# Reading a Minibinder Interface on a Recombinase, One Mutation at a Time

The target is a recombinase, shown here as a sequence that may be only one domain of it.

Target sequence: MPYYIKRKPKKKEKPFPLFDKAGVKIKKKPDLVAKLDKVFSRYIRLRDCMPNGYFRCISCGKIKPYEQADCGHFHSRRHMATRFDEDNAHAECKSCNRFSADHLIHYEKNLKSKIGQQRFDKLAWKAGQTKKWADFELIELTKYYKALGDKLSKEKGL

Starting binder, the first baseline: QTEAEREIDRLEQDLSRAADRLEEAYANLLAVEEGAPNEEQVKQEYRDALHDFNQAAERLRRREAQ

This is the structural model for those sequences.
Amino acid sequence: MPYYIKRKPKKKEKPFPLFDKAGVKIKKKPDLVAKLDKVFSRYIRLRDCMPNGYFRCISCGKIKPYEQADCGHFHSRRHMATRFDEDNAHAECKSCNRFSADHLIHYEKNLKSKIGQQRFDKLAWKAGQTKKWADFELIELTKYYKALGDKLSKEKGL
Amino acid sequence: QTEAEREIDRLEQDLSRAADRLEEAYANLLAVEEGAPNEEQVKQEYRDALHDFNQAAERLRRREAQ
């Protein structure tokens, strides 16, 4: 029924070309995870930027201009429970994040120093959990991090 | 390691120390209460730390351009 339907015109309270509920493709539903990734990344890069437009890379420790900052994740983004956790994301220079095979070794050491062992261990436990983000949660977090990023952008002139 | 590489390393260490100073000065600036007896001293340390940072960053930029 789903694939050869139709029509039903009707009452259209419902159906589909195929794509209601999972429905993302059809309505060109925005990728809510990607939208949150974008505003979260901007917030993290701004959070970790000194007021003069420079940041210290979490991995190599070098001081670089804001334009070279990525939002580096310690537990990768595939771990949905920690993808939007502020303890799991820190400014990391493009050189380390994109081109250093061992950047996470240095990241780990510096992360423990920055957030402490207890929060580091809690983050590791959290990364092992399953999290399915409801659309409502993603939308509200997007509003939240966009507002935080806009405030920081204005305060730091970035 | 060449002499140029050693000089760049020293300038990067200088910049790293200036960044530490600036971060601490900024944290103190955010924490100081308006009207506190040390308010002006805290503000002045921030300006000095920012100036020293900018000088260290410029020295490194000049050397890297050579």

Every structure and every outcome described here was computed, not measured in a laboratory.

1. The first variant carries L22D, in helix 1 of the binder. It is predicted to bind worse than the baseline, which stays unchanged. In the baseline, L22 makes only slight contact with the target's N52, a loop residue beside M50 and P51. The model finds no reliable placement for the variant, so its new contacts cannot be read. A likely reason is that aspartate brings a negative charge to a spot bordered by the largely nonpolar M50 and P51.

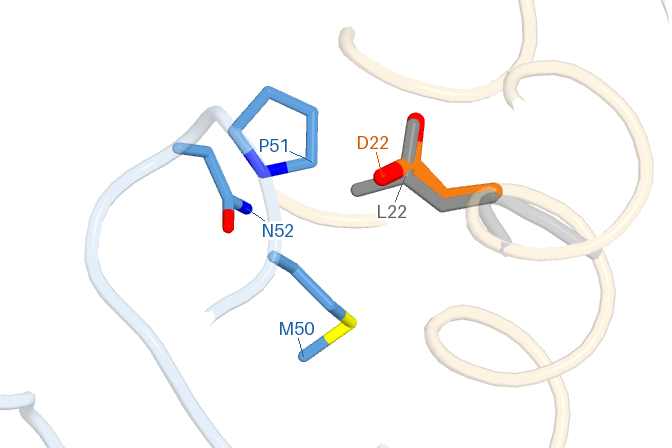
Close-up of L22D laid onto the baseline's pose, with the old side chain gray, the new one orange, and the target's M50, P51 and N52 blue. Only one of the repeated predictions is pictured each time, with dashes for its possible hydrogen bonds; only those that persist from model to model count as bonds in the text.

2. Two mutations in helix 1 come together next: S16E and Y26I. The variant is much less likely to bind, by the model, and the baseline is kept. Binder S16 hydrogen-bonds to the target's R56, once through its own backbone and once more besides, while Y26 rests against the target's P51. The variant's pose is too uncertain to show what replaces these contacts. Isoleucine lacks tyrosine's aromatic ring, which may matter against a proline, but the pair cannot say which mutation does the harm.

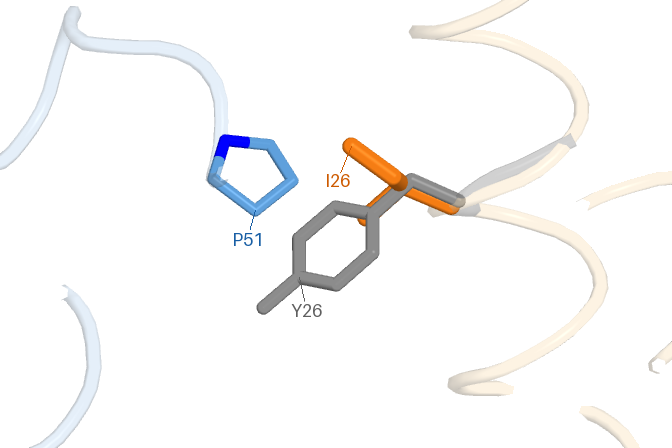
Close-up of Y26I laid onto the baseline's pose, with the target's P51.

3. This variant combines Y26N in helix 1 with F53L in helix 2. Predicted affinity is about level with the baseline, which therefore stands. N26 loses the steady contact with P51 that Y26 had. L53 still packs against M50 and N52 but gives up Y54 and I63, which F53 also covered. The whole binder shifts: A57 now meets Y54, while E23 leaves M50. The gain at A57 may partly offset the losses, though the contacts do not settle the matter.

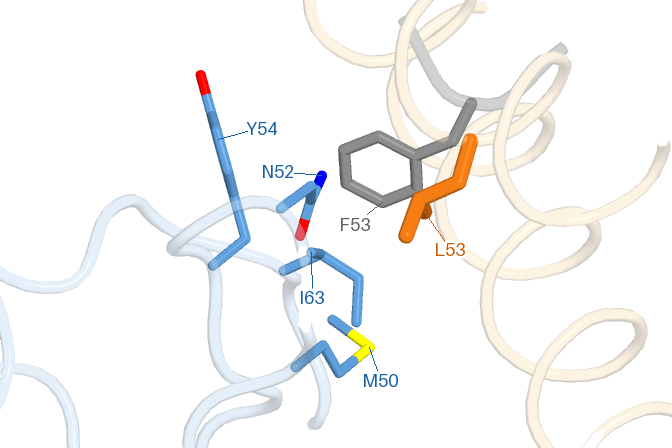
Close-up of F53L with the target's M50, N52, Y54 and I63.

4. Here Y26M in helix 1 is paired with L50V in helix 2. The variant comes out behind in the prediction, and the baseline is unchanged. Y26 had been packing on P51 and L50 on N52, both in the target's loop. No trustworthy pose emerges for the variant, so the fate of those contacts is unknown. Valine is smaller than leucine and methionine has no ring, so either mutation could weaken the packing.

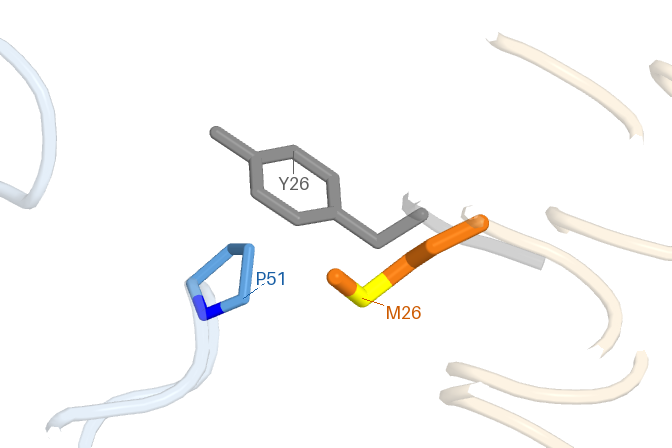
Close-up of Y26M with the target's P51.

5. D20Y in helix 1 and F53Q in helix 2 are tested together. The model expects no real change in binding, so neither is carried forward. D20 forms a salt bridge with the target's R56; Y20 packs against that arginine instead. Q53 keeps only slight contact with N52, Y54 and I63 and loses M50, which A19 also leaves. Elsewhere, E23 forms a salt bridge with R56, Y26 reaches M50 and A57 packs on Y54. E23's negative charge plausibly stands in for the one lost at position 20.

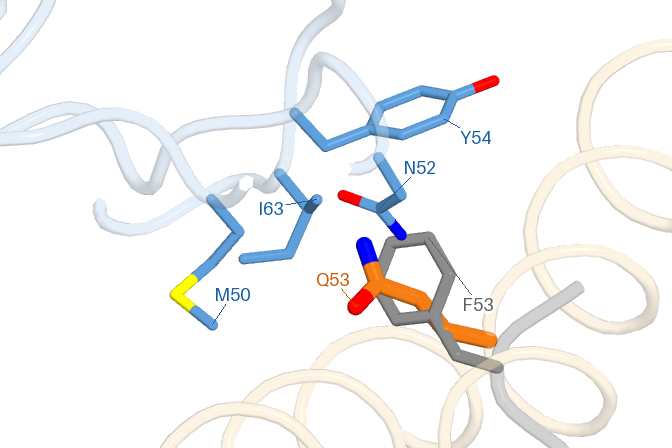
Close-up of F53Q with the target's M50, N52, Y54 and I63.

6. A single mutation, A57V, enlarges a small side chain in helix 2. It is expected neither to help nor to hurt appreciably, and the baseline stays. A57 only grazes the target's Y54, whereas V57 packs against it properly, as a larger nonpolar side chain might. At the same time, E12 loses its salt bridge with the target's K62. One gain and one loss may roughly cancel.

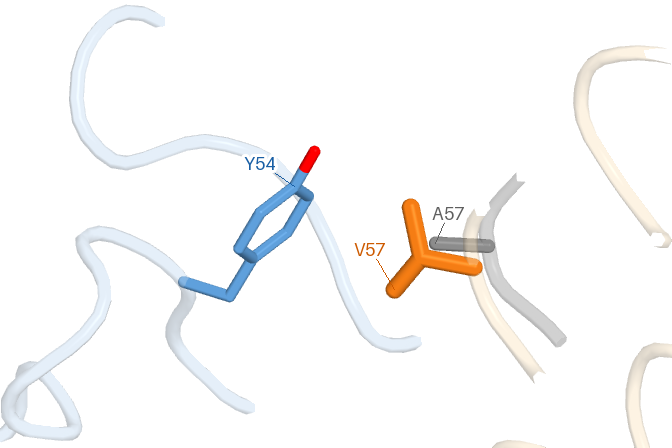
Close-up of A57V with the target's Y54.

7. E23D, in helix 1, keeps the negative charge but shortens the side chain. The variant is predicted to bind worse, so E23 is retained. In the baseline, E23 packs on the target's M50; for D23 the model offers no dependable pose. Since the charge is the same, the shorter reach toward M50 is the likelier problem.

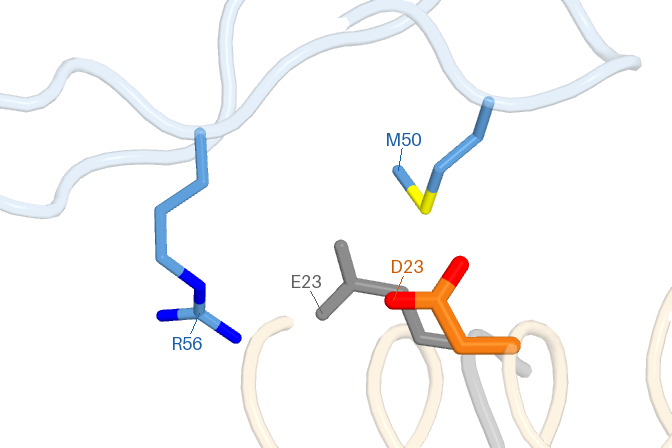
Close-up of E23D with the target's M50 and R56.

8. E23Q makes the opposite exchange at the same position, keeping the length and removing the charge. Predicted affinity is essentially unchanged, and the baseline is not replaced. Q23 packs on M50 just as E23 does. This suggests that the contact depends more on the side chain's length than on its charge, in keeping with the result for E23D.

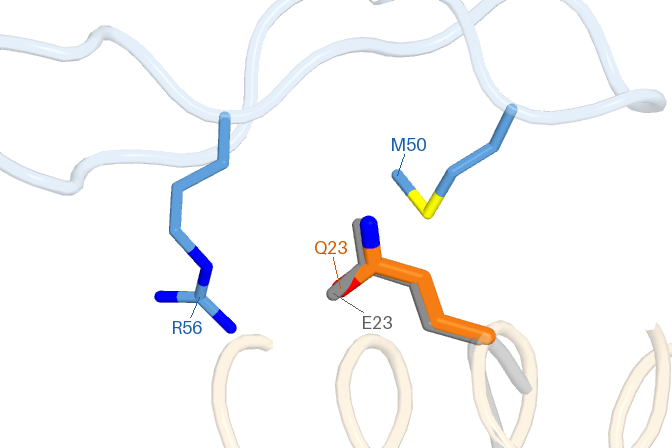
Close-up of E23Q with the target's M50 and R56.

9. The next variant joins E12R in helix 1 to L50F in helix 2. It is far less likely to bind, by the model, and the baseline holds. E12 both packs on the target's K62 and forms a salt bridge with it; L50 packs on N52. The variant has no reliable pose. Arginine would set one positive charge against another at K62, a plausible source of trouble, although L50F may contribute too.

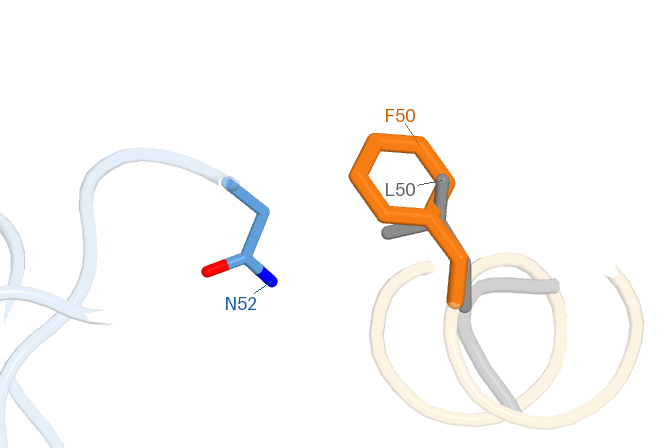
Close-up of L50F laid onto the baseline's pose, with the target's N52.

10. L22Y returns to position 22 in helix 1, alone. This variant is predicted to bind far better, and it becomes the new baseline, so Y22 is carried forward. Where L22 only touched N52, Y22 packs on M50, P51 and N52 together. A57 also gains contact with Y54, while E12 loses its salt bridge with K62 but still packs there. The larger aromatic side chain probably covers this loop surface better than leucine, and without the charge that aspartate brought.

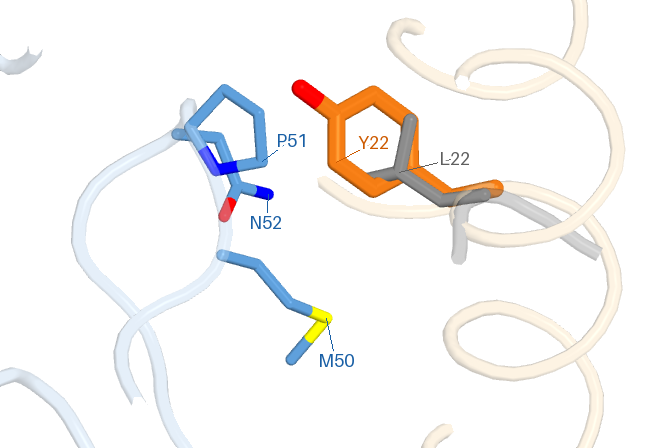
Close-up of L22Y with the target's M50, P51 and N52.

11. R63A removes a long, charged side chain near the end of helix 2. The prediction barely moves, and the baseline keeps R63. Neither arginine nor alanine makes steady contact with the target here, so it is unsurprising that the mutation has little effect.

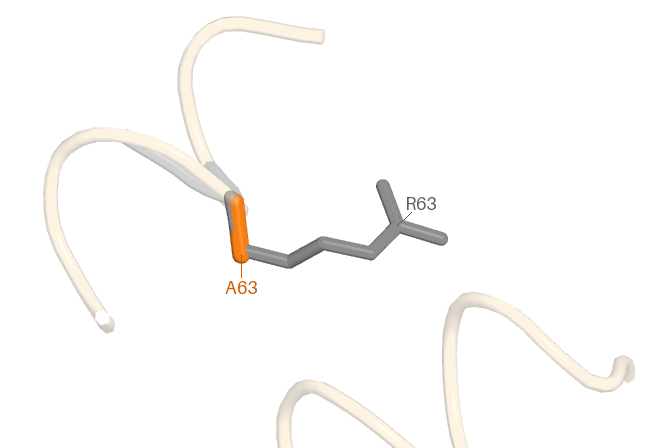
Close-up of R63A, where no target residue is close enough to be drawn.

12. Two neighboring positions on helix 1 change at once: E12F and L15M. The variant comes out far behind in the prediction, and the baseline remains. E12 packs on the target's K62 and L15 on I63, both strand residues. No confident placement is available for F12 or M15. Phenylalanine gives up the negative charge facing K62's positive one, which may be part of the cost, but L15M is not tested separately.

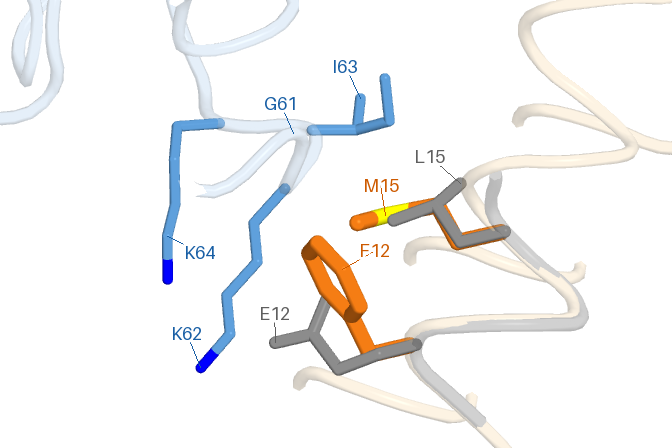
Close-up of E12F and L15M laid onto the baseline's pose, with the target's G61, K62, I63 and K64.

13. E23M in helix 1 is combined with Q41R in helix 2. Predicted affinity is far higher, and both mutations pass into the new baseline. M23 keeps E23's packing on M50 and adds P51, a contact that suits a long, nonpolar side chain. Position 41 makes no steady contact with the target before or after. The contacts therefore point toward E23M, but the two mutations were never separated, so the credit remains shared.

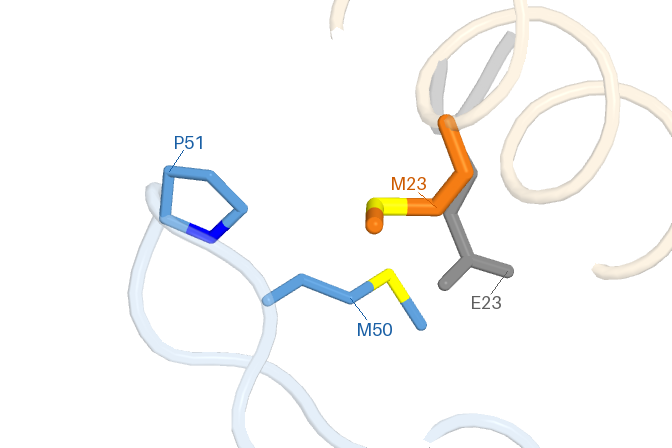
Close-up of E23M with the target's M50 and P51.

14. D20P places a proline in helix 1. The variant is expected to hurt binding badly, and D20 stays. D20's salt bridge with R56 is gone, leaving P20 only a light touch. A19 also loses I63, and E12's regained salt bridge with K62 does not compensate. Loss of the negative charge opposite R56 is a probable cause, and proline also fits poorly within a helix.

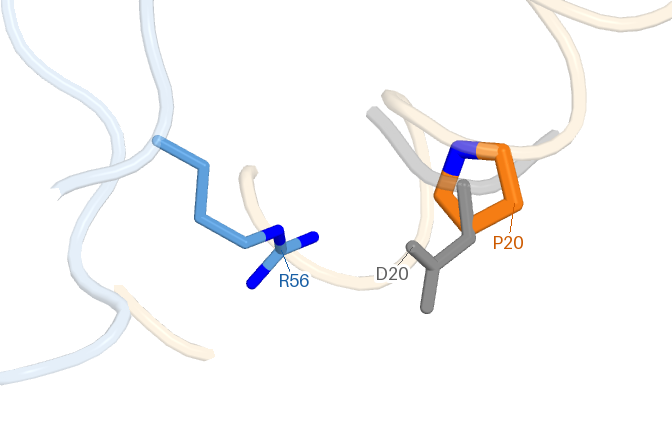
Close-up of D20P with the target's R56.

15. D20Q in helix 1 is paired with P37E in the binder's loop. By the model, this variant is less likely to bind, and the baseline is retained. Q20 merely brushes R56, having no charge with which to form D20's salt bridge. Position 37 makes no steady contact with the target in either form, so D20Q is the likelier culprit, though the pair does not prove it.

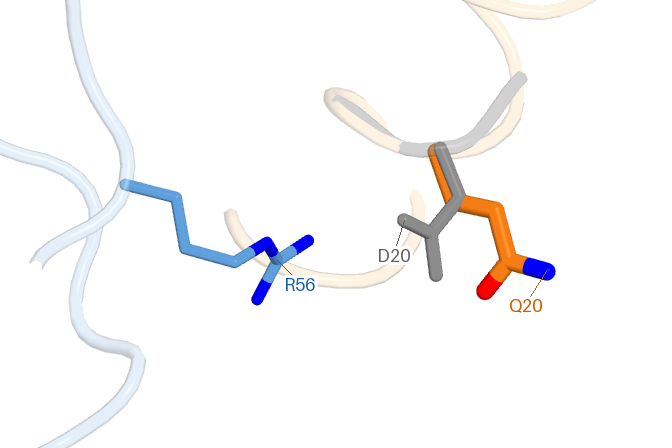
Close-up of D20Q with the target's R56.

16. L15V in helix 1 and F53Y in helix 2 arrive together. The variant is predicted to bind far worse, leaving the baseline in place. L15 packs on I63, and F53 packs on M50, N52, Y54 and I63. With no dependable pose, the replacements' contacts remain unknown. Valine is smaller than leucine, and tyrosine adds a polar group to a largely nonpolar contact; either could matter.

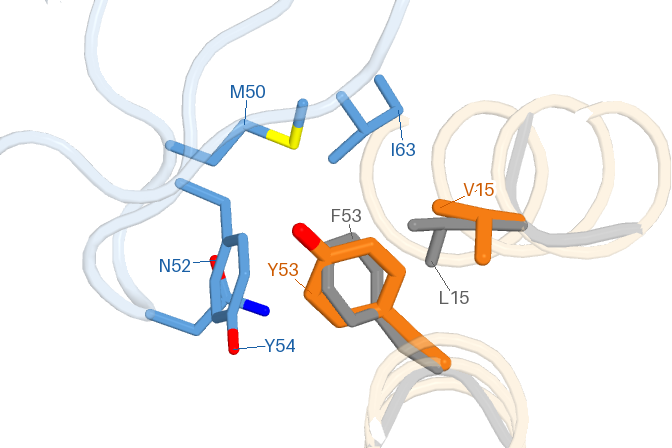
Close-up of F53Y and L15V laid onto the baseline's pose, with the target's M50, N52, Y54 and I63.

17. E12D and L15T again change the two helix 1 positions together. Predicted affinity is far lower, so the baseline stands. Yet D12 still packs on K62 and even forms a salt bridge with it, and T15 still packs on I63. The contacts do not explain the drop. Threonine's smaller, more polar side chain may suit I63 less well than leucine, but that is only a possibility.

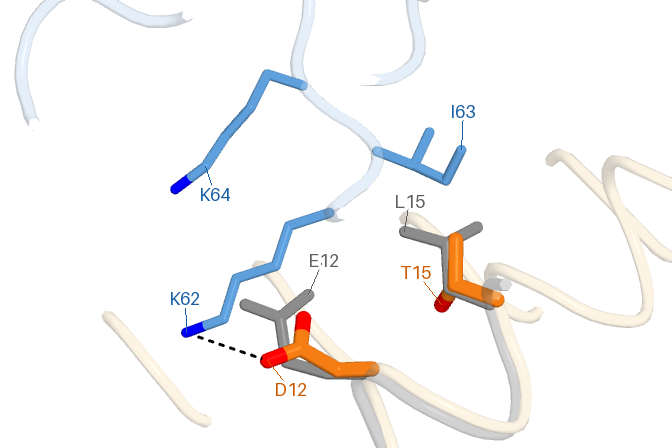
Close-up of E12D and L15T with the target's K62, I63 and K64.

18. F53L is now tried alone in helix 2. The variant is much less likely to bind, by the model, and F53 is kept. F53 packs on M50, N52, Y54 and I63; L53 only grazes M50 and N52. The loss of the larger aromatic side chain is a reasonable explanation. The same mutation, paired with Y26N, made little difference in the earlier baseline, so its cost seems to depend on the surrounding design.

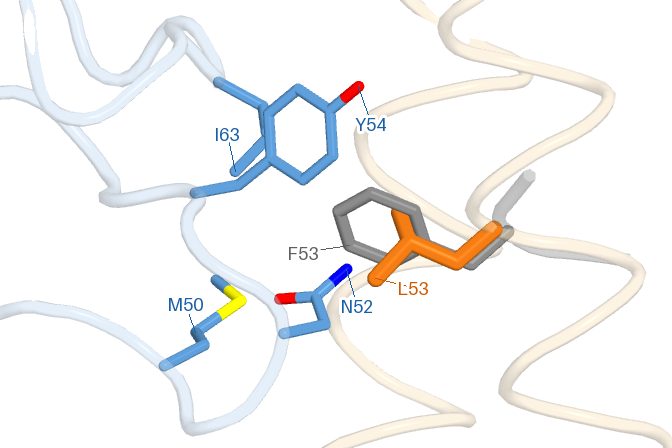
Close-up of F53L with the target's M50, N52, Y54 and I63.

The best design overall is the baseline from variant 13, which carries L22Y, E23M and Q41R and is predicted to bind far better than the starting binder.

Final binder: QTEAEREIDRLEQDLSRAADRYMEAYANLLAVEEGAPNEERVKQEYRDALHDFNQAAERLRRREAQ

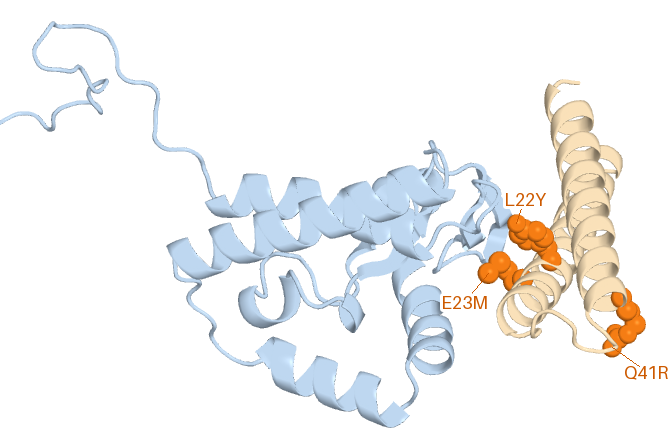
The whole final complex, with the target pale blue, the binder pale orange, and the side chains that differ from the start shown as orange spheres.

What this target wants, as far as the predictions show, is a nonpolar, partly aromatic surface against its M50–N52 loop, flanked by well-placed charge. At position 22 they favor tyrosine and disfavor aspartate. Position 23 needs length: glutamate and glutamine come out alike, aspartate worse, and methionine far better, though only alongside Q41R. F53 is best kept in the final design, despite the tolerance seen in earlier paired variants.

Opposite R56, a negative charge at position 20 is favored; proline should be avoided, and glutamine looks poor. Tyrosine there was tolerated only in a pair that also brought E23 to R56. E12 and L15 are best left alone, since every pair changing them fared far worse, even one that kept their contacts. S16, Y26 and L50 also merit caution, but their mutations were tested only in pairs, and one pair with Y26N changed little. Positions 57 and 63 appear more forgiving.